# Nanobody design against the chaperone NapD

The target is the chaperone NapD from Pseudomonadota.

Target sequence: MNLCSMVLNARPAQAAAVRTRLEAIEGVEVHAVSDTGRLVLTLEHPDRTYYAETMMQMHNVAGVLSAALIYEFHDEQEVTQKEVSQ

Starting nanobody, numbered sequentially along the chain: QVQLVESGGGSVQAGGSLRLSCAASGQILRFIIAGWFRQAPGKEREGVAALLVSGGSTYYADSVKGRFTVSLDNAKNTVYLQMNSLKPEDTALYYCAAIILYRGGSPSEEAYNYWGQGTQVTVSA

The two are predicted to dock like this:
């Protein structure tokens, strides 16, 4: 299982739409949206390839101006189904 | 401004138990992720346990699974690590690390990665 938290920025007028787009992504939950268009999210997913690709593509989501990783935790010792597809 | 302060470290014989606490002080709104890392001398810092608060999902390093339990008391803004069946290999400096939603000023709510100063755990054979 792979877990991160990211901070994304969008224009305030677009933040609700960006939140909706982000929450449509498997494993993503948006936890806060500020008045300035700052969004705080987590990404949780067992597939490491999907997790890494999704994290790297965050800034390409329509309306996202910037994206920064602020926390990461990997449960790598669970190698059965979660680690095989590396 | 948020500060994380660990306590509960110390020396214990193998097979013993300790409970680490990590109290968050300051004007926090809520935890998003609460967890623990450790670093033994000459080794890289490693993740020990984490809790994703919204879904209640927990994550453990394989070396501690079944022995350690991470939990959060939201009313006290305190993260715990219950460590049972301790082994000499668990000897390390343990850090609390969390993603905390902080109100820096209306209208801004911001999340930051916070780290404590660490608390030493020493397990003797």
């Amino acid at each position: 299982m792979n877990l991160c938290s990211m901070v994304l920025n969008a224009r305030p007028a677009q933040a609700a739409a960006v939140r909706t787009r982000l929450e449509a992504i498997e494993g993503v939950e948006v936890h806060a949206v500020s008045d300035t268009g700052r969004l705080v999210l987590t990404l949780e997913h067992p597939d490491r390839t999907y997790y890494a690709e999704t994290m790297m593509q965050m800034h390409n989501v329509a309306g996202v101006l910037s994206a920064a990783l602020i926390y990461e935790f990997h449960d790598e010792q669970e190698v059965t189904q979660k680690e095989v597809s590396q | 401004q948020v500060q994380l302060v660990e306590s509960g470290g110390g020396s214990v014989q193998a097979g013993g138990s300790l409970r680490l606490s990590c109290a968050a002080s300051g004007q926090i709104l809520r935890f998003i992720i609460a967890g623990w890392f450790r670093q033994a001398p000459g080794k890289e810092r490693e993740g020990v346990a984490a809790l994703l608060v919204s879904g209640g999902s927990t994550y453990y390093a394989d070396s501690v699974k079944g022995r350690f339990t991470v939990s959060l008391d939201n009313a006290k803004n305190t993260v715990y690590l219950q460590m049972n069946s301790l082994k000499p290999e668990d000897t390390a400096l343990y850090y609390c690390a969390a993603i905390i939603l902080y109100r820096g000023g209306s209208p801004s709510e911001e999340a930051y990665n916070y780290w404590g100063q660490g608390t030493q755990v020493t397990v003797s054979a």

All structures and binding outcomes here are predictions from computed models of the complex, not measurements.

## Mutant 1: p.Leu101Tyr

Leu101, in the binder's CDR3, rests against target Ala32. If p.Leu101Tyr goes ahead, the starting design is predicted to remain the better binder.

Tyr101 keeps that contact and hydrogen-bonds to the backbone of target Val33. Despite other gains, binder Arg30 and Ser54 lose their hydrogen bonds, and binder Ile33 leaves target Leu3. In this background, fitting the ring seems to cost more than it returns.

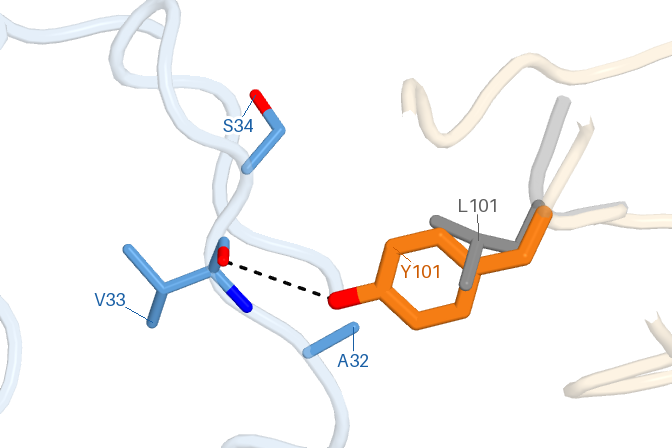
p.Leu101Tyr, with the old side chain in gray, the new one in orange, and target Ala32, Val33 and Ser34 in blue. In every panel, a dashed line is a polar contact in that particular model; the text follows the consensus of the predictions, so the two can differ.

## Mutant 2: p.Ser57Tyr

Ser57, in the binder's CDR2, hydrogen-bonds to target Glu44. When you put p.Ser57Tyr into the binder, predicted affinity falls sharply below that of the starting design.

Tyr57 finds no lasting partner, and the binder shifts, taking its Ile33 off target Leu3 and Thr42. Tyrosine probably carries its hydroxyl too far out to replace serine's.

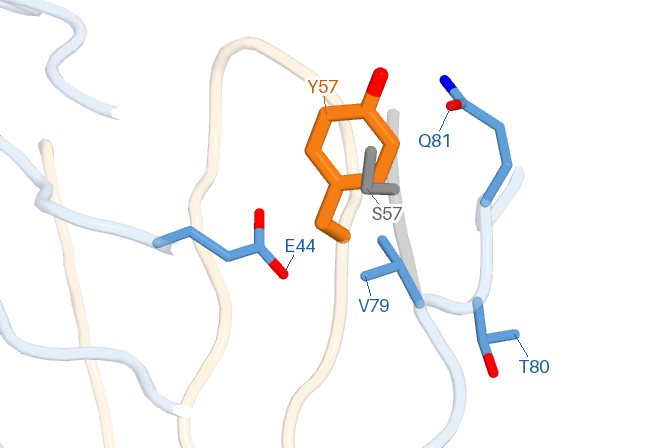
p.Ser57Tyr with target Glu44, Val79, Thr80 and Gln81.

## Mutant 3: p.Ile33Asp

Ile33, in the binder's CDR1, nestles among target Leu3, Thr42 and Tyr71. The p.Ile33Asp substitution leaves the modelled hold on the target far looser than the starting design's.

No reliable binding arrangement emerges. The likely cause is that aspartate removes hydrophobic packing and brings a charge that is costly to bury.

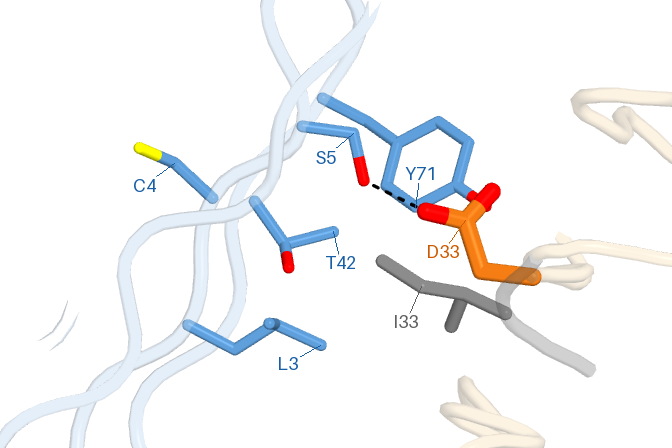
p.Ile33Asp with target Leu3, Thr42 and Tyr71.

## Mutant 4: p.Ala111Tyr

Ala111, in the binder's CDR3, sits against target Val40. If p.Ala111Tyr goes ahead, the starting design is expected to be much the better binder.

Tyr111 reaches target Ala32 and Arg38 as well as Val40, but binder Asn113 loses its hydrogen bond to the backbone of target Ile70. The ring may prop the loop out of position even while touching more of the target.

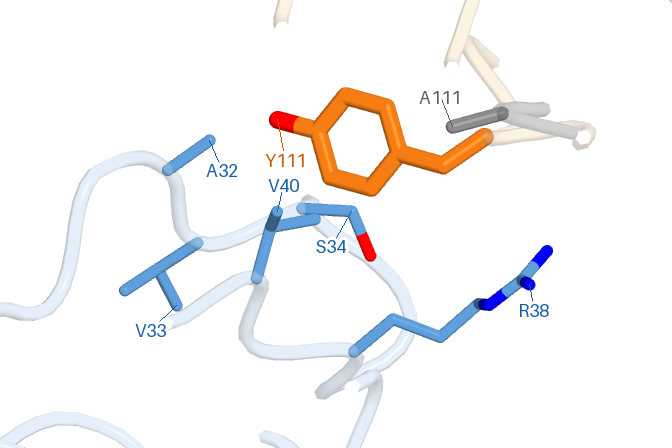
p.Ala111Tyr with target Ala32, Arg38 and Val40.

## Mutant 5: p.Ser54Pro

Ser54, in the binder's CDR2, hydrogen-bonds to target Glu29. With p.Ser54Pro in the binder, computed affinity drops steeply.

Pro54 only grazes target His31. Some contacts form elsewhere, but binder Arg30 loses its bond to the His31 backbone and binder Ile33 leaves target Leu3 and Thr42. Proline cannot donate a hydrogen bond, and its rigid ring may also distort the loop.

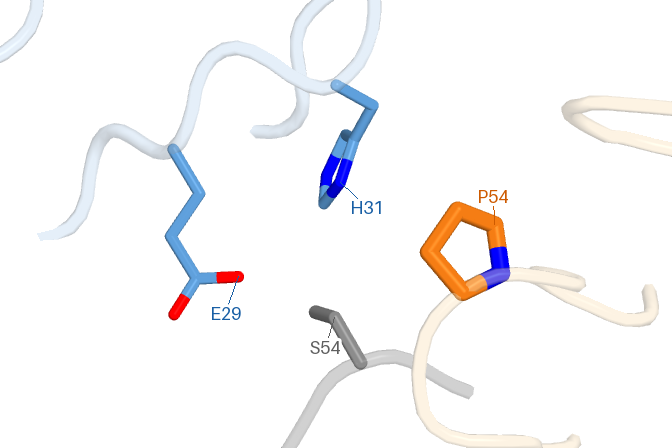
p.Ser54Pro with target Glu29 and His31.

## Mutant 6: p.Pro107His

Pro107, in the binder's CDR3, brushes target Ser34 and Asp35. The p.Pro107His substitution leaves the predicted hold about as it was, so the starting design stays.

His107 skims target Asp35, and binder Arg30 loses its bond to target His31 without evident cost. This position probably lies too near the edge for histidine to add useful contact.

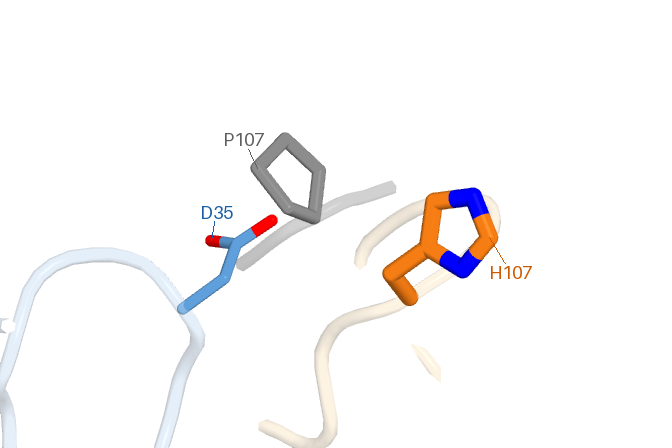
p.Pro107His with target Asp35.

## Mutant 7: p.Ser54Lys

Here lysine replaces binder Ser54, the hydrogen-bond partner of target Glu29. If p.Ser54Lys goes ahead, the starting design is predicted to remain the stronger binder.

Lys54 forms a salt bridge with Glu29, but binder Arg30 and Asn113 lose their bonds to the target backbone, and binder Ile33 leaves target Leu3. Taken with the proline result, this suggests that a short hydrogen-bond donor best preserves the surrounding fit.

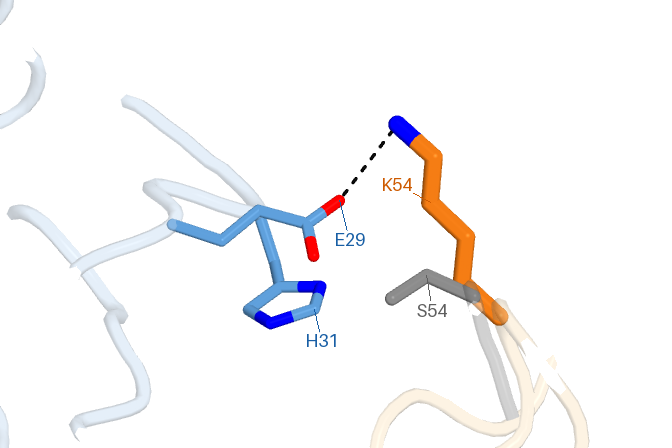
p.Ser54Lys with target Glu29 and His31.

## Mutant 8: p.Gly35Arg

Gly35, in the binder's CDR1, makes only faint contact with target Tyr71. When you introduce p.Gly35Arg, predicted affinity falls a long way.

The binder cannot be placed on the target with confidence. Glycine probably leaves room for Tyr71 that a long, charged side chain would take away.

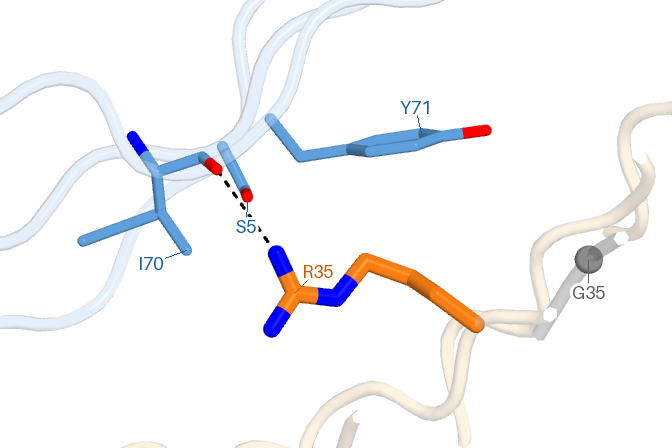
p.Gly35Arg with target Ser5, Ile70 and Tyr71.

## Mutant 9: p.Ile99Thr

Ile99, in the binder's CDR3, lies against target Ile70 and Tyr71. The p.Ile99Thr substitution leaves the computed hold much looser than the starting design's.

The model gives no dependable complex. Threonine keeps the branched shape but is smaller and carries a hydroxyl, which probably suits this hydrophobic patch poorly.

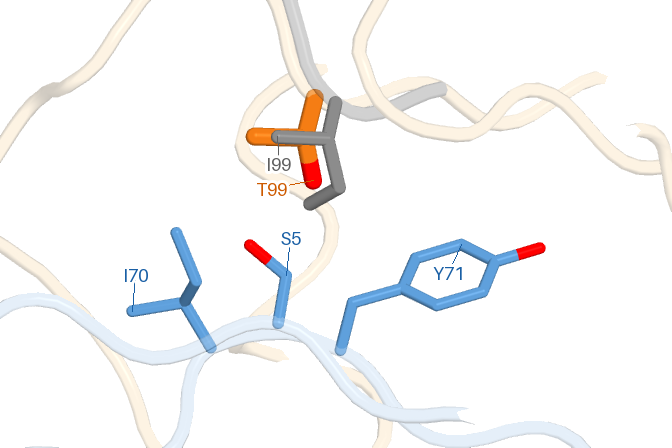
p.Ile99Thr with target Ser5, Ile70 and Tyr71.

## Mutant 10: p.Glu110Gln

Glu110, in the binder's CDR3, only just reaches target Arg38. If p.Glu110Gln goes ahead, the starting design is expected to be roughly matched as a binder, and the substitution is not kept.

Gln110 has no persistent target contact. Since removing the charge matters so little, the glutamate's attraction to Arg38 probably contributes little.

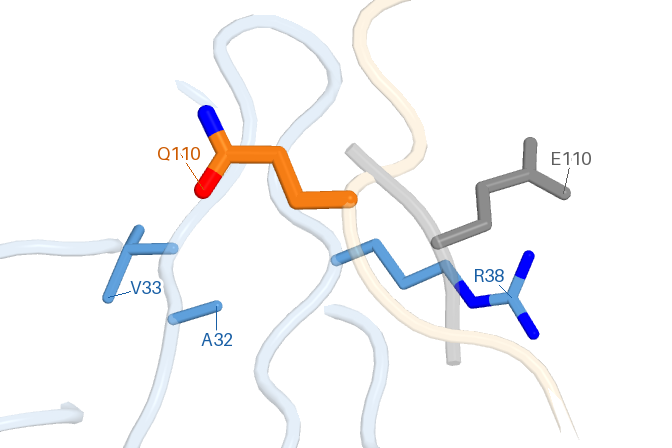
p.Glu110Gln with target Ala32, Val33 and Arg38.

## Mutant 11: p.Pro107Ser

Serine now replaces binder Pro107, which lightly touches target Ser34 and Asp35. When you put p.Pro107Ser into the binder, predicted affinity rises, making this the best design so far.

Ser107 has no steady partner itself, but neighboring Ser108 gains a hydrogen bond to the backbone of target Asp35, while binder Asn113 loses its bond to target Ile70. A small, flexible residue may let the loop settle in a way that neither proline nor histidine does.

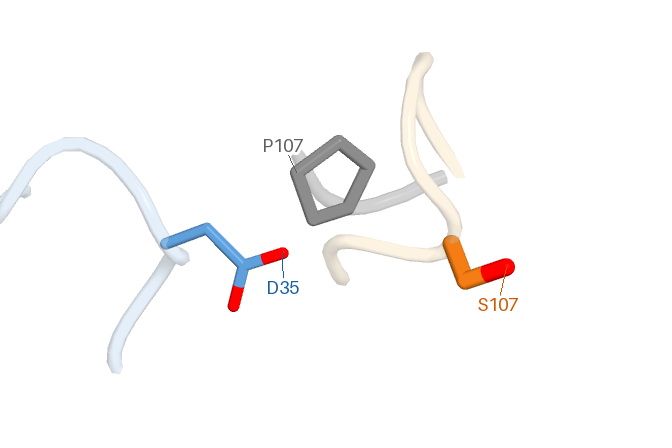
p.Pro107Ser with target Asp35.

## Mutant 12: p.Leu101Tyr

In the design carrying Ser107, binder Leu101 only grazes target Ala32. Here p.Leu101Tyr leaves the modelled hold far looser than that of the best design so far.

Tyr101 lies against target Ala32 and Ser34 and bonds to the Val33 backbone. The binder shifts, however, pulling its Ile32 off target His31 and its Ile33 off target Leu3 and Thr42. As in mutant 1, this placement of the ring seems to come at the expense of CDR1.

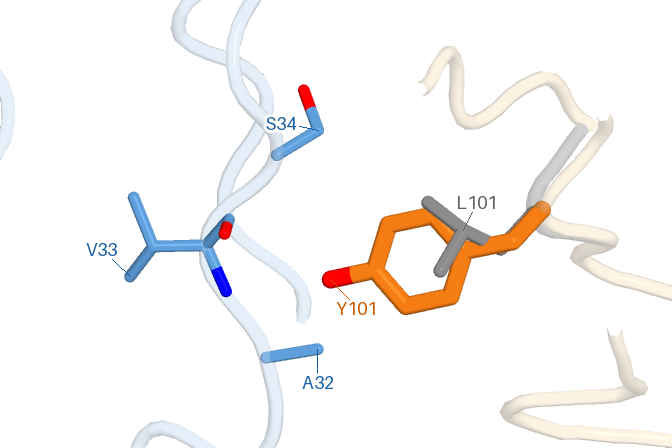
p.Leu101Tyr with target Ala32, Val33 and Ser34.

## Mutant 13: p.Ile99Val

Valine shortens binder Ile99, which contacts target Ile70 and Tyr71, by one carbon. If p.Ile99Val goes ahead, the best design so far is predicted to be outperformed, so Val99 is carried forward with Ser107.

Val99 keeps both contacts and adds target Ser5. Binder Asn113 regains its bond to target Ile70 and binder Leu101 settles onto target Ala32, though binder Ser108 loses its hydrogen bond. Valine may let CDR3 sit closer while remaining nonpolar, unlike the similarly sized threonine.

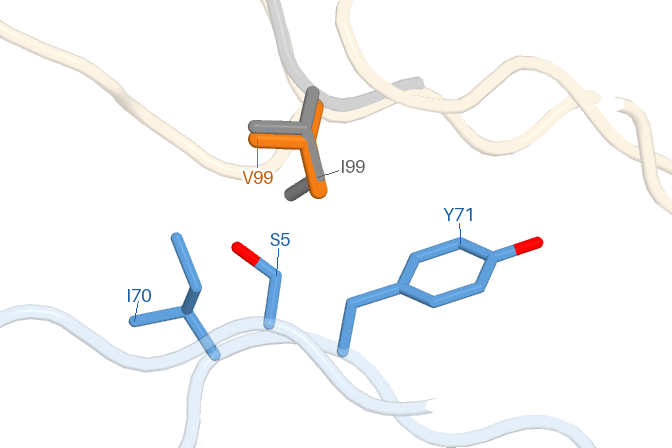
p.Ile99Val with target Ser5, Ile70 and Tyr71.

## Mutant 14: p.Ala97Phe

Ala97, at the base of the binder's CDR3, is in marginal contact with target Tyr71. When you add p.Ala97Phe, computed affinity falls far below that of the best design so far.

Phe97 presses on Tyr71, but binder Val99 loses target Ser5 and Tyr71, and binder Leu101 loses target Ala32. The ring appears to crowd out packing that was already in place.

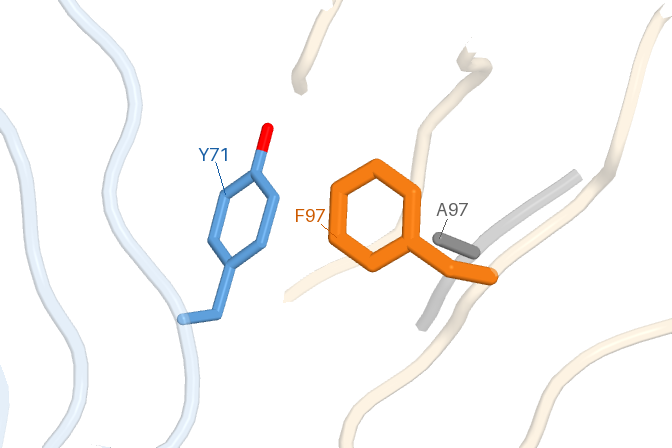
p.Ala97Phe with target Tyr71.

## Mutant 15: p.Ala50Thr

Ala50, in the binder's CDR2, rests on target Phe73. The p.Ala50Thr substitution leaves the predicted hold about level with the best design so far and is not carried forward.

Thr50 keeps Phe73 and adds both packing and a hydrogen bond with target Tyr71. Meanwhile binder Leu52 leaves target Thr42 and binder Val99 leaves target Ser5, so gains and losses plausibly cancel.

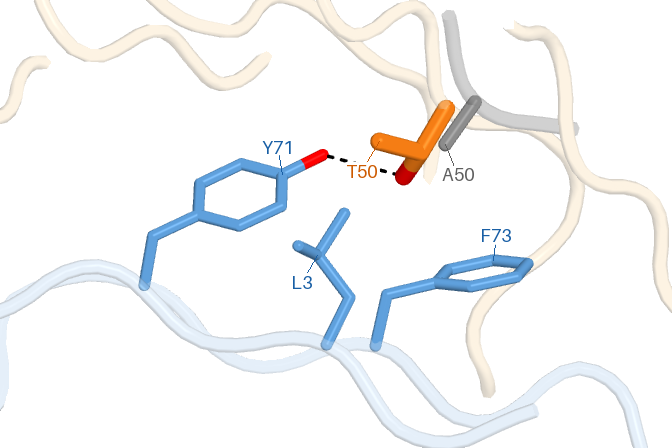
p.Ala50Thr with target Leu3, Tyr71 and Phe73.

## Mutant 16: p.Leu52Phe

Leu52, in the binder's CDR2, sits against target Thr42. If p.Leu52Phe goes ahead, the best design so far is expected to remain the better binder by a wide margin.

Phe52 spreads across target Leu3, His31 and Thr42. Binder Arg30 loses its bond to His31, and binder Val99 and Leu101 lose target Ser5 and Ala32, respectively. The extra bulk probably disturbs how the other loops sit.

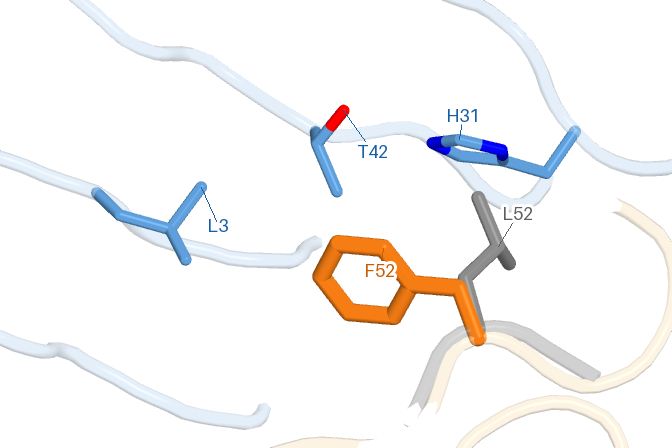
p.Leu52Phe with target Leu3, His31 and Thr42.

## Mutant 17: p.Leu101Tyr

In the design carrying Val99 and Ser107, binder Leu101 rests against target Ala32. When you put p.Leu101Tyr into this binder, predicted affinity rises, and the substitution is kept.

Tyr101 now lies on target Ala32 and Val40, without the bond to Val33. The backbone of binder Glu109 gains a hydrogen bond to target Arg38, and no contacts are lost. Only position 99 distinguishes this sequence from mutant 12, which suggests that valine lets the ring fit without dislodging CDR1.

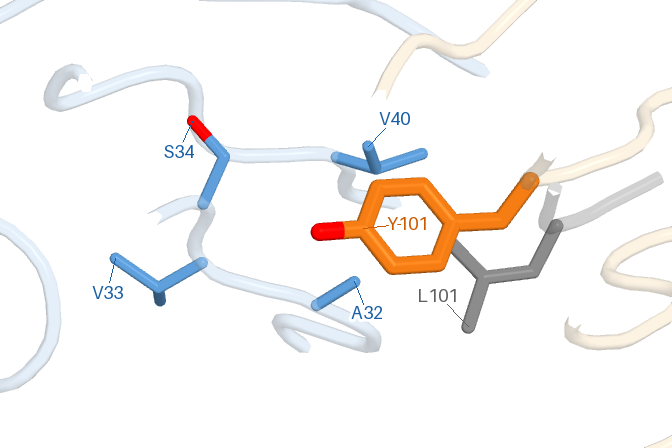
p.Leu101Tyr with target Ala32, Val33, Ser34 and Val40.

## Mutant 18: p.Ile32Tyr

Ile32, in the binder's CDR1, contacts target His31 and Val40. The p.Ile32Tyr substitution leaves the modelled hold far looser than that of the best design so far.

No trustworthy complex emerges, so there are no new contacts to explain the result. There may be too little room for another ring near target Val40, where binder Tyr101 and Ala111 already sit.

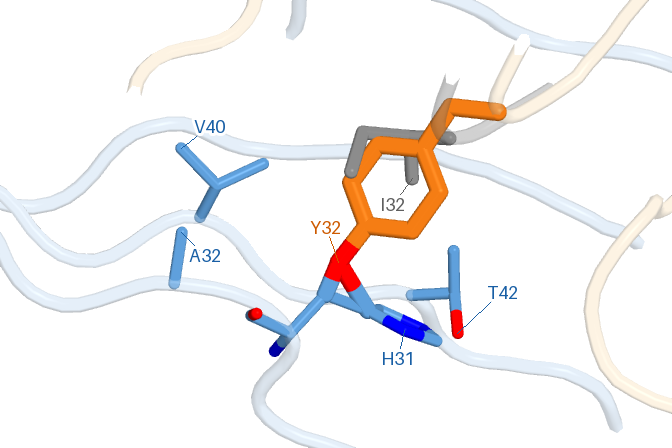
p.Ile32Tyr with target His31, Ala32, Val40 and Thr42.

## The final design

The best design overall is mutant 17, which combines p.Ile99Val, p.Leu101Tyr and p.Pro107Ser. It is predicted to bind far better than the starting design, and its interface is modelled with confidence.

Final sequence: QVQLVESGGGSVQAGGSLRLSCAASGQILRFIIAGWFRQAPGKEREGVAALLVSGGSTYYADSVKGRFTVSLDNAKNTVYLQMNSLKPEDTALYYCAAVIYYRGGSSSEEAYNYWGQGTQVTVSA

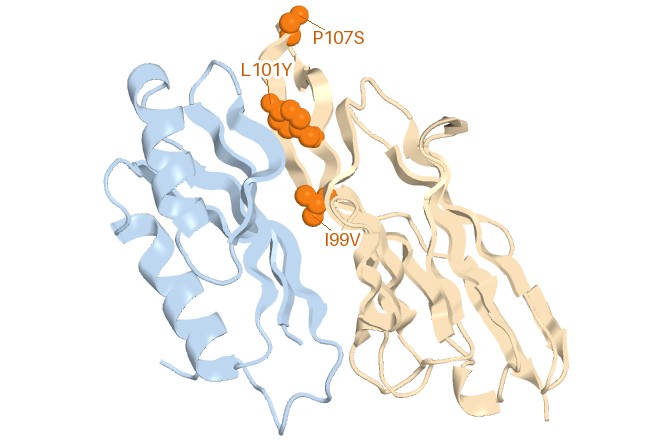
The final complex, with the target in pale blue, the binder in pale orange and the substituted side chains as orange spheres.

## What NapD wants from a binder

The predictions favor closely fitted, nonpolar side chains against the target's strands. Binder Ile33 and Val99 cover target Leu3, Ser5, Thr42, Ile70 and Tyr71, while binder Ile32 and Leu52 cover target His31, Val40 and Thr42. Binder Phe37, Ala50 and Tyr59 gather around target Phe73, with threonine tolerated at position 50.

Hydrogen bonds supplement this packing: binder Ser54 to target Glu29, binder Tyr59 to target Glu44, and binder Arg30 and Asn113 to the target backbone. The roles of binder Arg30, Phe37, Tyr59 and Asn113 rest on modelled contacts alone. Serine is favored over the alternatives tried at binder positions 54, 57 and 107, although the last two make no steady contact in the final complex. Tyrosine at binder position 101 is favored only in the background containing Val99, so a rejected substitution can merit another try after a nearby change.

The predictions argue against charge at binder position 33, polarity at 99, and large side chains at 35, 97 and 111. They also disfavor aromatic rings at 32, 52 and 57. An added contact, even a salt bridge, tends not to help when it unseats the packing around it.